Client: An arginine stands out among the leucines and valines of this largely helical site. The target is biogenesis of lysosome-related organelles complex 1 subunit 7, from Steinernema.

Target sequence: MTSESSSSEPIGGGSELTEGIMTVIRPAIHRLDEQVHNTRISQVALATQIDELSQYLKEINDQQSDVHYDLDSYVTKLDDSRRRVSSVSQTLQSIQERLSQLQRGIARESHTQKQQIRPSTSDSSNL

Starting minibinder: MTKEEFLEKIDEALELTETSLENTTRLSKSAGPSSTYRPNIHNEELIDVLIKIRDKLREFEEENK

Predicted starting complex, target first:
């Protein structure tokens, strides 16, 4: 004789649905973090190279005291480009920090869940 | 600083800009079509500037011959 409740209790399902969603989200966040990291590295390297080029172009322009090759406009354009690359780099750094915080939060939630330490007393949080 | 060293550094910067353009383009694809974040546009403009600087210096060489 087996006792069986004929009703499906869908309540605790919030935890299972959340974990299913997190299984998809975790790898996507990791891939995005790698892409942001790689892009930021290339932006920093580019900004450094642009700064070196701007300095060298200024030196060439100064050495041509008798002839003006209109290099001043290119120096200005390089300086504008450096500022734009630096702005992109700052934005990517902010995104990377947010992604790192998100990844740590996901890891804590997964660790806590595996330790089975929650008697599920704190599941509602809309206050 | 020699002109040859400067031209070499321009070529290095073009290579870095191509890498940056590739990375920013991949990032834009990952963000999806509704993203307004488009750092790849700055890389395209920089490529144009670097090429123009290189071409200008090559013109000066031809004038000095």
């Amino acid at each position: 004789m087996t006792s069986e409740s004929s009703s499906s209790e869908p309540i605790g399902g919030g935890s299972e649905l959340t974990e299913g969603i997190m299984t998809v989200i975790r790898p996507a966040i990791h891939r995005l973090d790698e892409q942001v990291h790689n892009t930021r590295i290339s932006q920093v390297a580019l900004a450094t190279q642009i700064d070196e080029l701007s300095q060298y172009l200024k030196e060439i322009n100064d050495q041509q005291s008798d002839v003006h090759y209109d290099l001043d406009s290119y120096v200005t354009k390089l300086d504008d480009s450096r500022r734009r690359v630096s702005s992109v780099s700052q934005t990517l750094q902010s995104i990377q920090e947010r992604l790192s915080q998100l990844q740590r939060g996901i890891a804590r939630e997964s660790h806590t869940q595996k330790q089975q330490i929650r008697p599920s007393t704190s599941d509602s949080s809309n206050l | 600083m020699t002109k040859e060293e400067f031209l070499e550094k321009i070529d290095e910067a073009l290579e870095l800009t191509e890498t940056s353009l590739e990375n920013t383009t991949r990032l834009s694809k990952s963000a999806g079509p509704s993203s307004t974040y488009r750092p790849n546009i700055h890389n395209e403009e920089l490529i144009d500037v670097l090429i123009k600087i290189r071409d200008k210096l090559r013109e000066f060489e031809e004038e000095n011959k």

Consultant: The binder lays two helices along the target, and its Glu45 forms a salt bridge with that arginine, target Arg84. Every structure and binding effect here is computed rather than measured, and may be mistaken. Residues belong to the binder unless marked as the target's.

Client: What does p.Met1Ser/p.Asn23Ser do?

Consultant: Predicted affinity is essentially unchanged, so the starting design remains the current lead. Ser1 gives up methionine's contact with target Tyr56, while Ser23 still rests against target Thr39. The terminal contact appears dispensable.

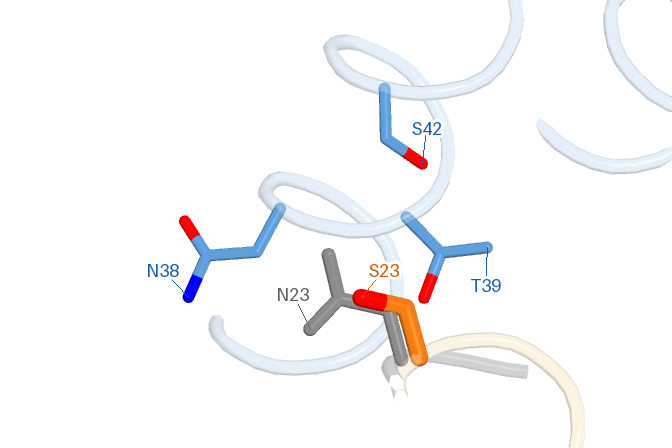
The p.Asn23Ser substitution, old side chain gray and new orange, with target Asn38, Thr39 and Ser42 in blue. The close-ups each come from a single predicted structure, whose polar contacts are dashed; some don't hold up in repeat predictions, and the text doesn't count them.

Client: And p.Val49Thr/p.Leu50Phe, in the second helix?

Consultant: Computed binding holds level, and neither is kept. Thr49 meets target Lys77 as valine does, and Phe50 settles against target Leu53 and Leu78, which leucine only grazes. Lys52 now lies near the likewise positive target Lys77, possibly offsetting that packing.

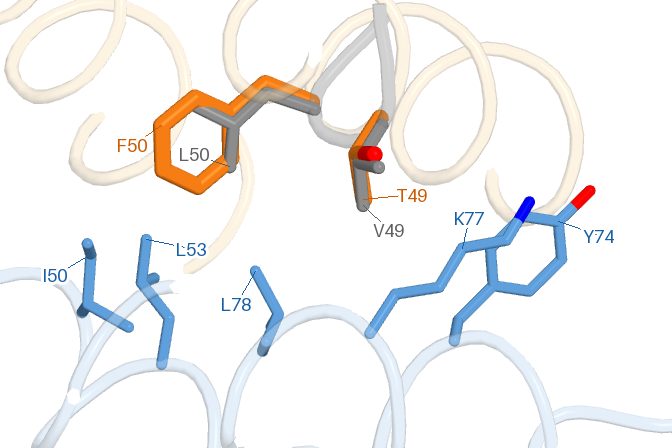
The p.Val49Thr/p.Leu50Phe pair with target Leu53, Lys77 and Leu78.

Client: How about p.Leu27Asn/p.Phe60Ile?

Consultant: It is predicted to weaken binding. In the current lead, Leu27 touches target Thr39 and Phe60 touches target Tyr69. This design cannot be placed reliably, so a cost for making position 27 polar is only an inference.

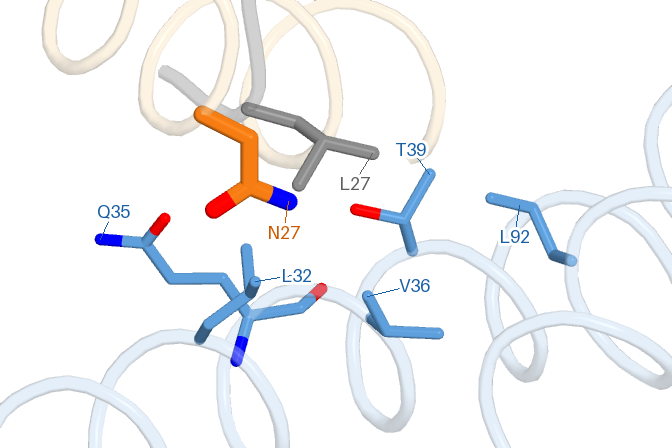
The p.Leu27Asn substitution overlaid on the earlier pose, near target Leu32, Val36 and Thr39.

Client: What about p.Ser30Thr/p.Phe60Ile?

Consultant: The prediction is about even, so the current lead stays. Thr30 preserves serine's hydrogen bond to target Gln35 and adds packing there and on target Leu32. Ile60 still reaches target Tyr69, but Lys52 leaves target Tyr74.

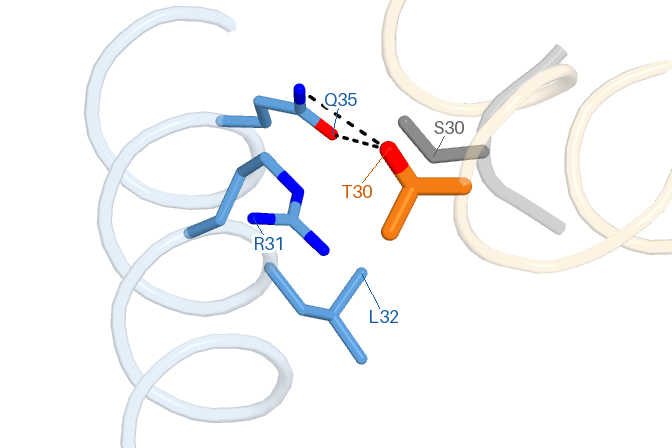
The p.Ser30Thr substitution beside target Leu32 and Gln35.

Client: And p.Leu27Tyr/p.Val49Ala?

Consultant: This design comes out behind in the prediction. It enlarges the side chain facing target Thr39 and shrinks the one facing target Lys77. Crowding or lost packing could be responsible, but no dependable structure distinguishes them.

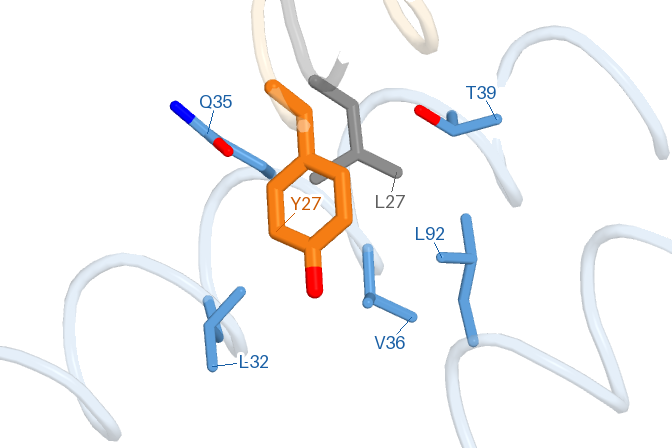
The p.Leu27Tyr substitution among target Gln35, Val36 and Thr39.

Client: What happens with p.Ser20Pro/p.Leu27Val?

Consultant: Predicted affinity decreases, and the binder's placement is uncertain. Proline removes the hydroxyl that bonds to target Gln43 and may distort the first helix, while valine has less reach toward target Thr39.

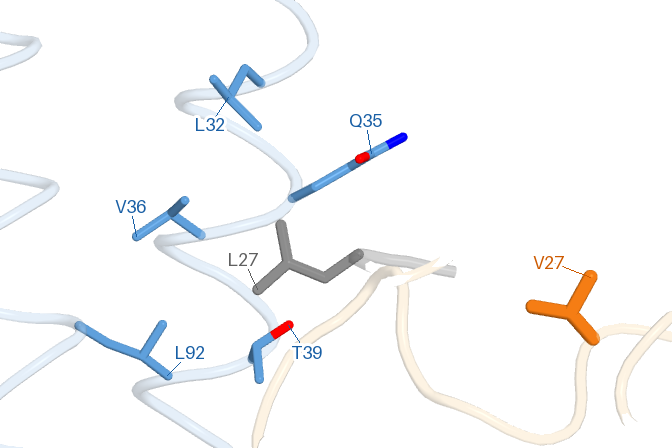
The p.Leu27Val substitution overlaid on the earlier pose, near target Val36 and Thr39.

Client: How does p.Leu16Ala/p.Ser20Phe fare?

Consultant: It is predicted to bind better and becomes the current lead. Phe20 trades serine's hydrogen bond for packing against target Ser42, Gln43, Leu46, Val85 and Val88. Ala16 touches target Leu46, where leucine meets target Ala45 and Gln49. Nearby, Asn23 gains a hydrogen bond to the backbone of target Asn38, and Leu27 reaches target Ile95. The ring plausibly fills a hydrophobic space between two target helices, although its effect cannot be separated from alanine's.

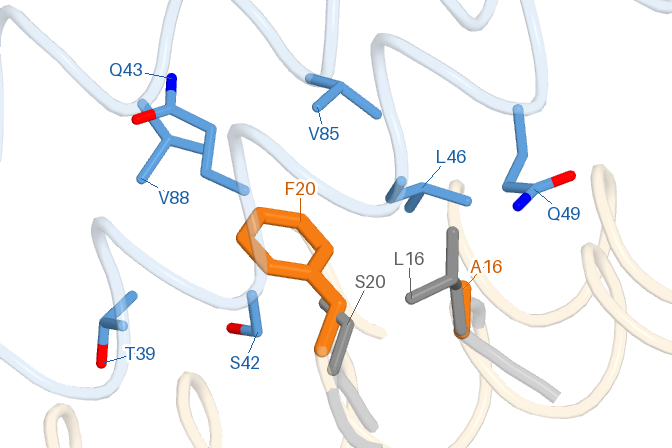
The p.Leu16Ala/p.Ser20Phe pair with target Gln43, Leu46, Val85 and Val88.

Client: From there, what does p.Asn23Tyr/p.Leu46Pro do?

Consultant: Computed binding goes down sharply, with no trustworthy arrangement to inspect. In the current lead, Asn23 hydrogen-bonds to target Asn38 and Ser42, and binder Leu46 lies against target Leu46, Ile50 and Ser81. Tyrosine may disrupt those bonds, and proline may kink the second helix.

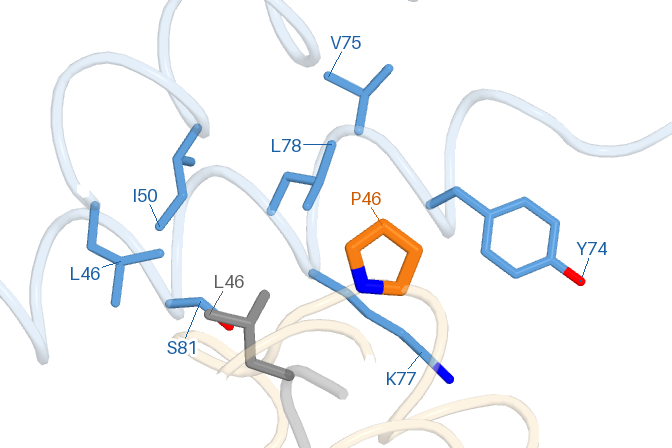
The p.Leu46Pro substitution overlaid on the earlier pose, near target Leu46, Ile50 and Ser81.

Client: And p.Ser34Ala/p.His42Ser?

Consultant: The design is predicted to bind far worse. Alanine cannot make the hydrogen bond from loop residue Ser34 to target Arg98, and serine may be too short to replace His42's bonding and packing with target Arg84. The new contacts are unresolved.

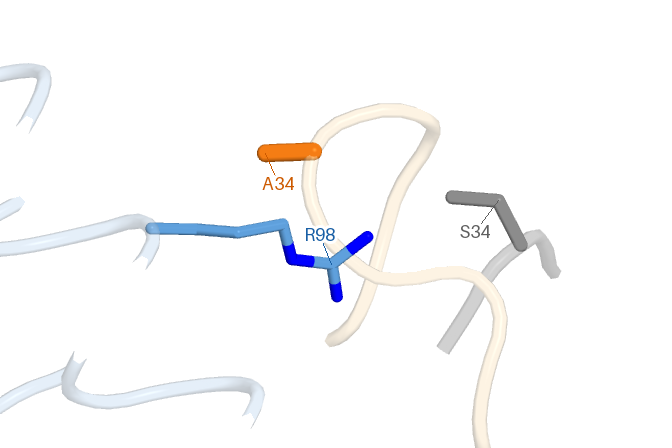
The p.Ser34Ala substitution overlaid on the earlier pose, near target Arg98.

Client: What about p.Lys3Tyr/p.Phe60Ile?

Consultant: Predicted affinity increases, and both are carried forward. Ile60 keeps the contact with target Tyr69 and adds target Leu71. Lys3 only brushes target Tyr56, and Tyr3 has no consistent partner. Since the earlier design pairing Ile60 with Thr30 comes out level, these contacts do not fully explain the gain.

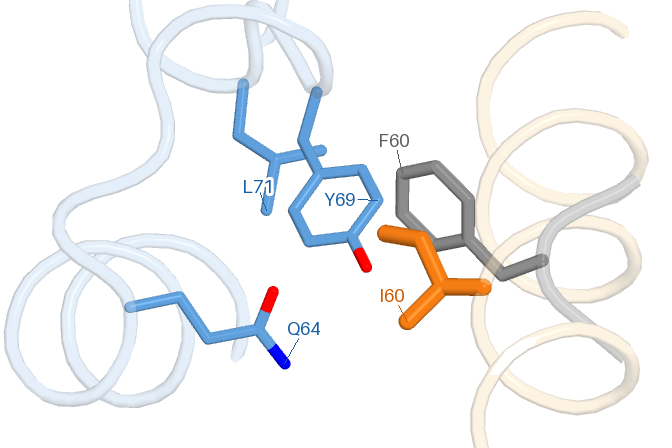
The p.Phe60Ile substitution beside target Tyr69 and Leu71.

Client: How does p.Lys56Tyr/p.Leu57Ser compare?

Consultant: It comes out far behind in the prediction. Tyr56 retains target Tyr74 and exchanges target Tyr69 for Asp70 and Leu71. Ser57 loses leucine's contact with target Leu57, and Ile60 leaves target Tyr69. A small polar residue probably serves this hydrophobic patch poorly, though Tyr56 may contribute.

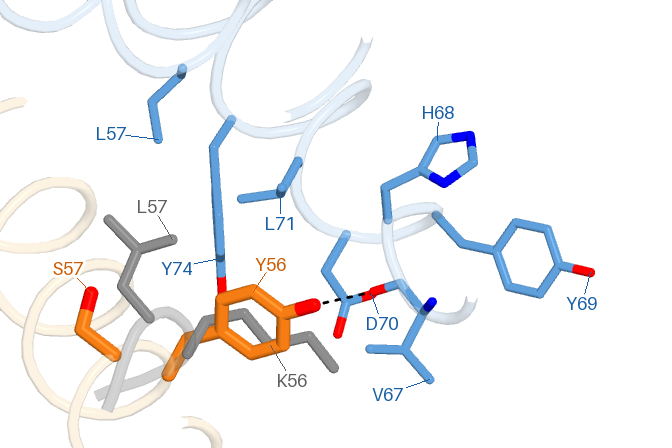
The p.Lys56Tyr/p.Leu57Ser pair with target Leu57, Tyr69, Leu71 and Tyr74.

Client: And p.Leu46Phe/p.Leu57Glu?

Consultant: Predicted affinity decreases greatly, and the binder sits differently. Phe46 abandons target Leu46, Ile50 and Ser81 for target Ile25 and Leu102. Glu57 leaves target Leu57 and hydrogen-bonds to target Ser15 and Thr18. The original hydrophobic surface may reject the charge, the bulk or both.

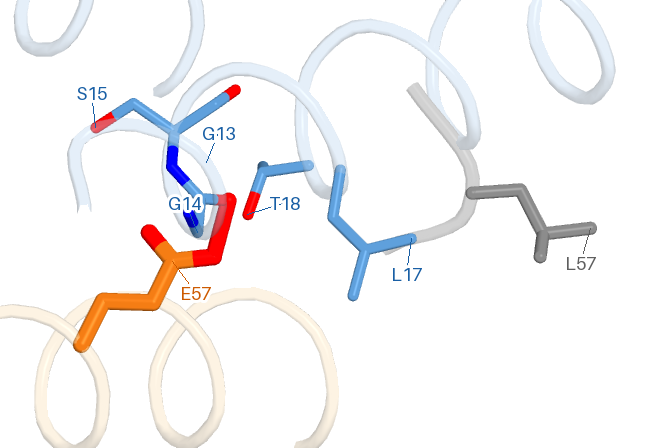
The p.Leu57Glu substitution near target Gly14, Ser15 and Thr18, with the old binder overlaid on the new pose.

Client: What does p.Thr24Val/p.Leu57Phe do?

Consultant: Computed binding goes up, making this the current lead. Phe57 keeps target Leu57 and extends to target Ile60, while position 24 only skims target Thr39 either way. Tyr37 also gains target Val85, and Val49 gains target Tyr74. Broader hydrophobic coverage at 57 would fit the serine and glutamate results, but Val24 may also matter.

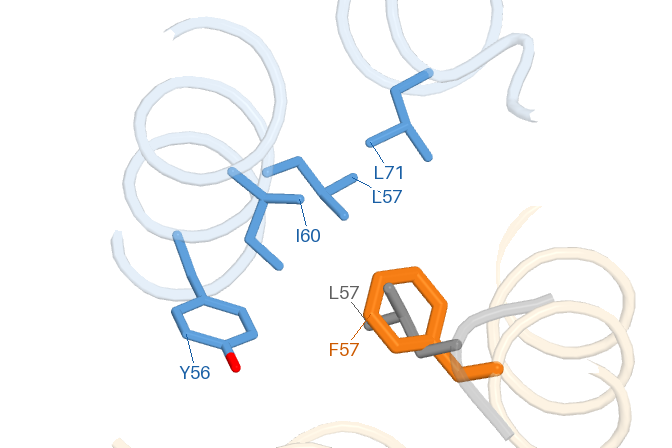
The p.Leu57Phe substitution beside target Leu57 and Ile60.

Client: How about p.Ala31Met/p.His42Thr?

Consultant: This pair is predicted to weaken binding. Ala31 touches target Leu32 and Ile95, whereas Met31 keeps only the latter. Thr42 still hydrogen-bonds to target Arg84, but packing on that arginine from both position 42 and Tyr37 disappears, suggesting that the bond alone is insufficient.

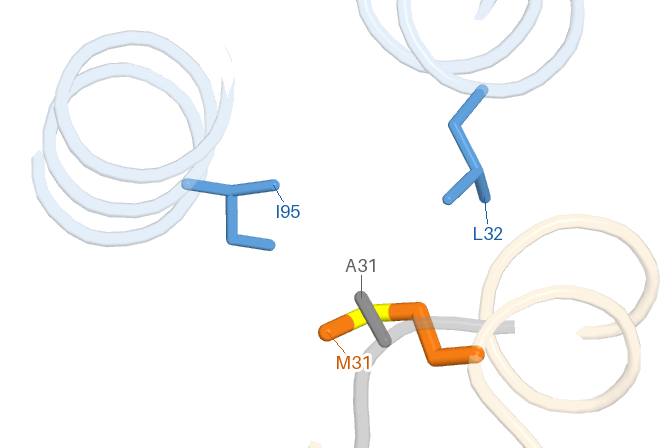
The p.Ala31Met substitution with target Leu32 and Ile95.

Client: And p.Val24Asn/p.Ile53Tyr?

Consultant: Computed binding goes down steeply. Asn24 stays marginal at target Thr39, but Tyr53 loses isoleucine's contacts with target Leu57, Tyr74 and Leu78. The binder shifts, breaking hydrogen bonds to target Gln49 and Asn38. Tyrosine may be too large for that space.

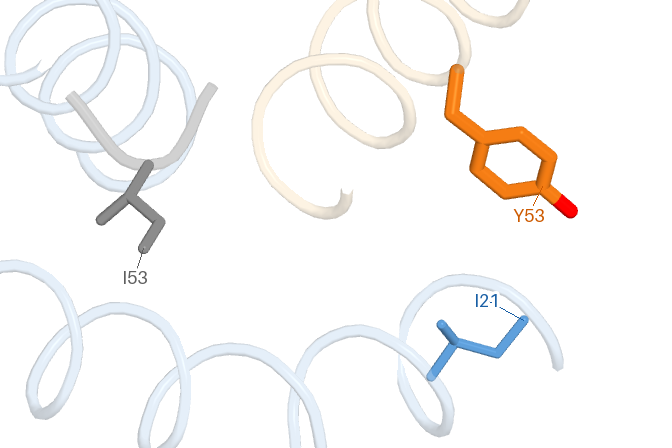
The p.Ile53Tyr substitution near target Ile21, with the old binder overlaid on the new pose.

Client: What happens with p.Lys9Arg/p.Leu27Lys?

Consultant: It is predicted to bind much worse, and no convincing placement emerges. Arginine could in principle preserve Lys9's salt bridge to target Glu52. The likelier problem is a charge where Leu27 nestles against target Gln35, Thr39 and Ile95, though that is not isolated.

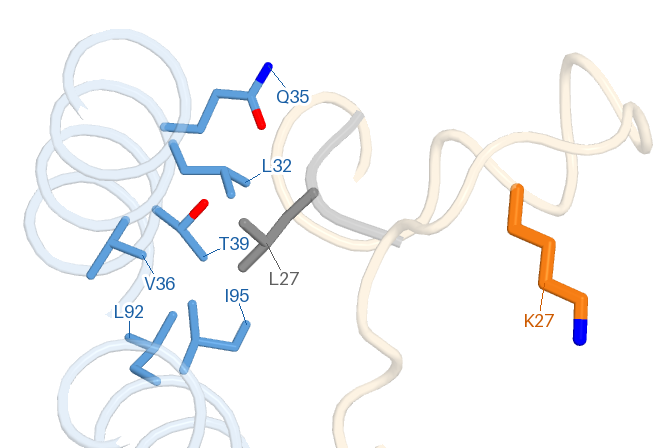
The p.Leu27Lys substitution overlaid on the earlier pose, near target Gln35, Thr39 and Ile95.

Client: How does p.His42Thr/p.Lys52Glu fare?

Consultant: Predicted affinity decreases. Glu52 still touches target Tyr74 and removes the like-charge pairing with target Lys77. However, Thr42 hardly reaches target Arg84, and Tyr37 loses it too. Any electrostatic relief seems outweighed.

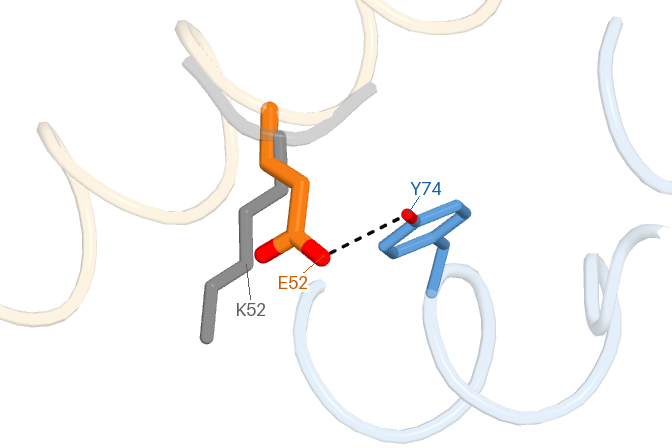
The p.Lys52Glu substitution beside target Tyr74.

Client: What about p.Ala31Met/p.Leu46Val?

Consultant: The design comes out behind in the prediction. Met31 retains both of alanine's partners here, but Val46 keeps only target Ser81, losing target Leu46 and Ile50. Glu12 also loses its bond to target Gln49. Valine probably lacks the reach for this patch, although methionine may share the cost.

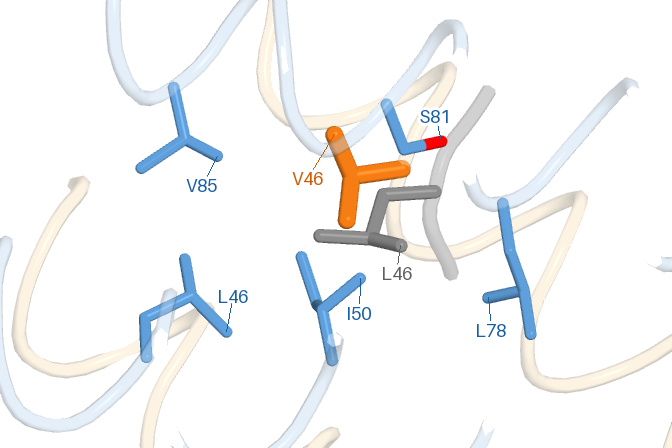
The p.Leu46Val substitution with target Leu46, Ile50 and Ser81.

Client: And p.Ile10Val/p.His42Thr?

Consultant: It is predicted to weaken binding greatly. Val10 keeps target Leu53 and adds target Tyr74 as the binder shifts. Thr42 has no stable partner, and Tyr37 again leaves target Arg84. Every Thr42 design loses that packing, which suggests histidine helps organize this region.

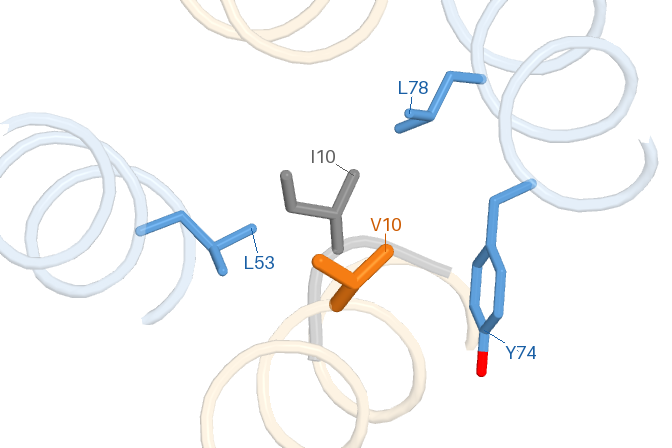
The p.Ile10Val substitution near target Leu53 and Tyr74, with the old binder overlaid on the new pose.

Client: Which design is best overall?

Consultant: The one carrying p.Lys3Tyr/p.Leu16Ala/p.Ser20Phe/p.Thr24Val/p.Leu57Phe/p.Phe60Ile. It is predicted to bind far better than the start, with a confidently modelled interface.

Final sequence: MTYEEFLEKIDEALEATETFLENVTRLSKSAGPSSTYRPNIHNEELIDVLIKIRDKFREIEEENK

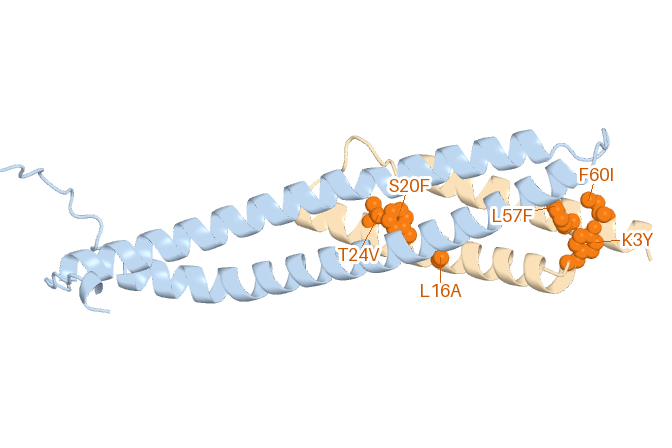
The whole final complex, target pale blue and binder pale orange, with substituted side chains as orange spheres.

Client: So what does this target want from a binder?

Consultant: The predictions favor a hydrophobic face with carefully sized side chains. Phenylalanine suits position 20, spanning target Leu46, Val85 and Val88, and position 57, against target Leu57 and Ile60. Medium aliphatic residues suit positions 27, 46 and 53, and small alanines fit at 16 and 31. Phe6, never varied, covers target Leu53, Tyr56 and Leu57.

Around that face, they favor His42 and Tyr37 against target Arg84, with hydrogen bonds from Glu12, Asn23, Ser30 and Ser34 and a salt bridge from Lys9 to target Glu52.

Because the substitutions come in pairs, each preference is an inference. With that limit, the predictions argue against prolines within the helices, polar or charged residues at 27 and 57, resizing Leu27 or Leu46, tyrosine at 53, and short side chains in place of His42.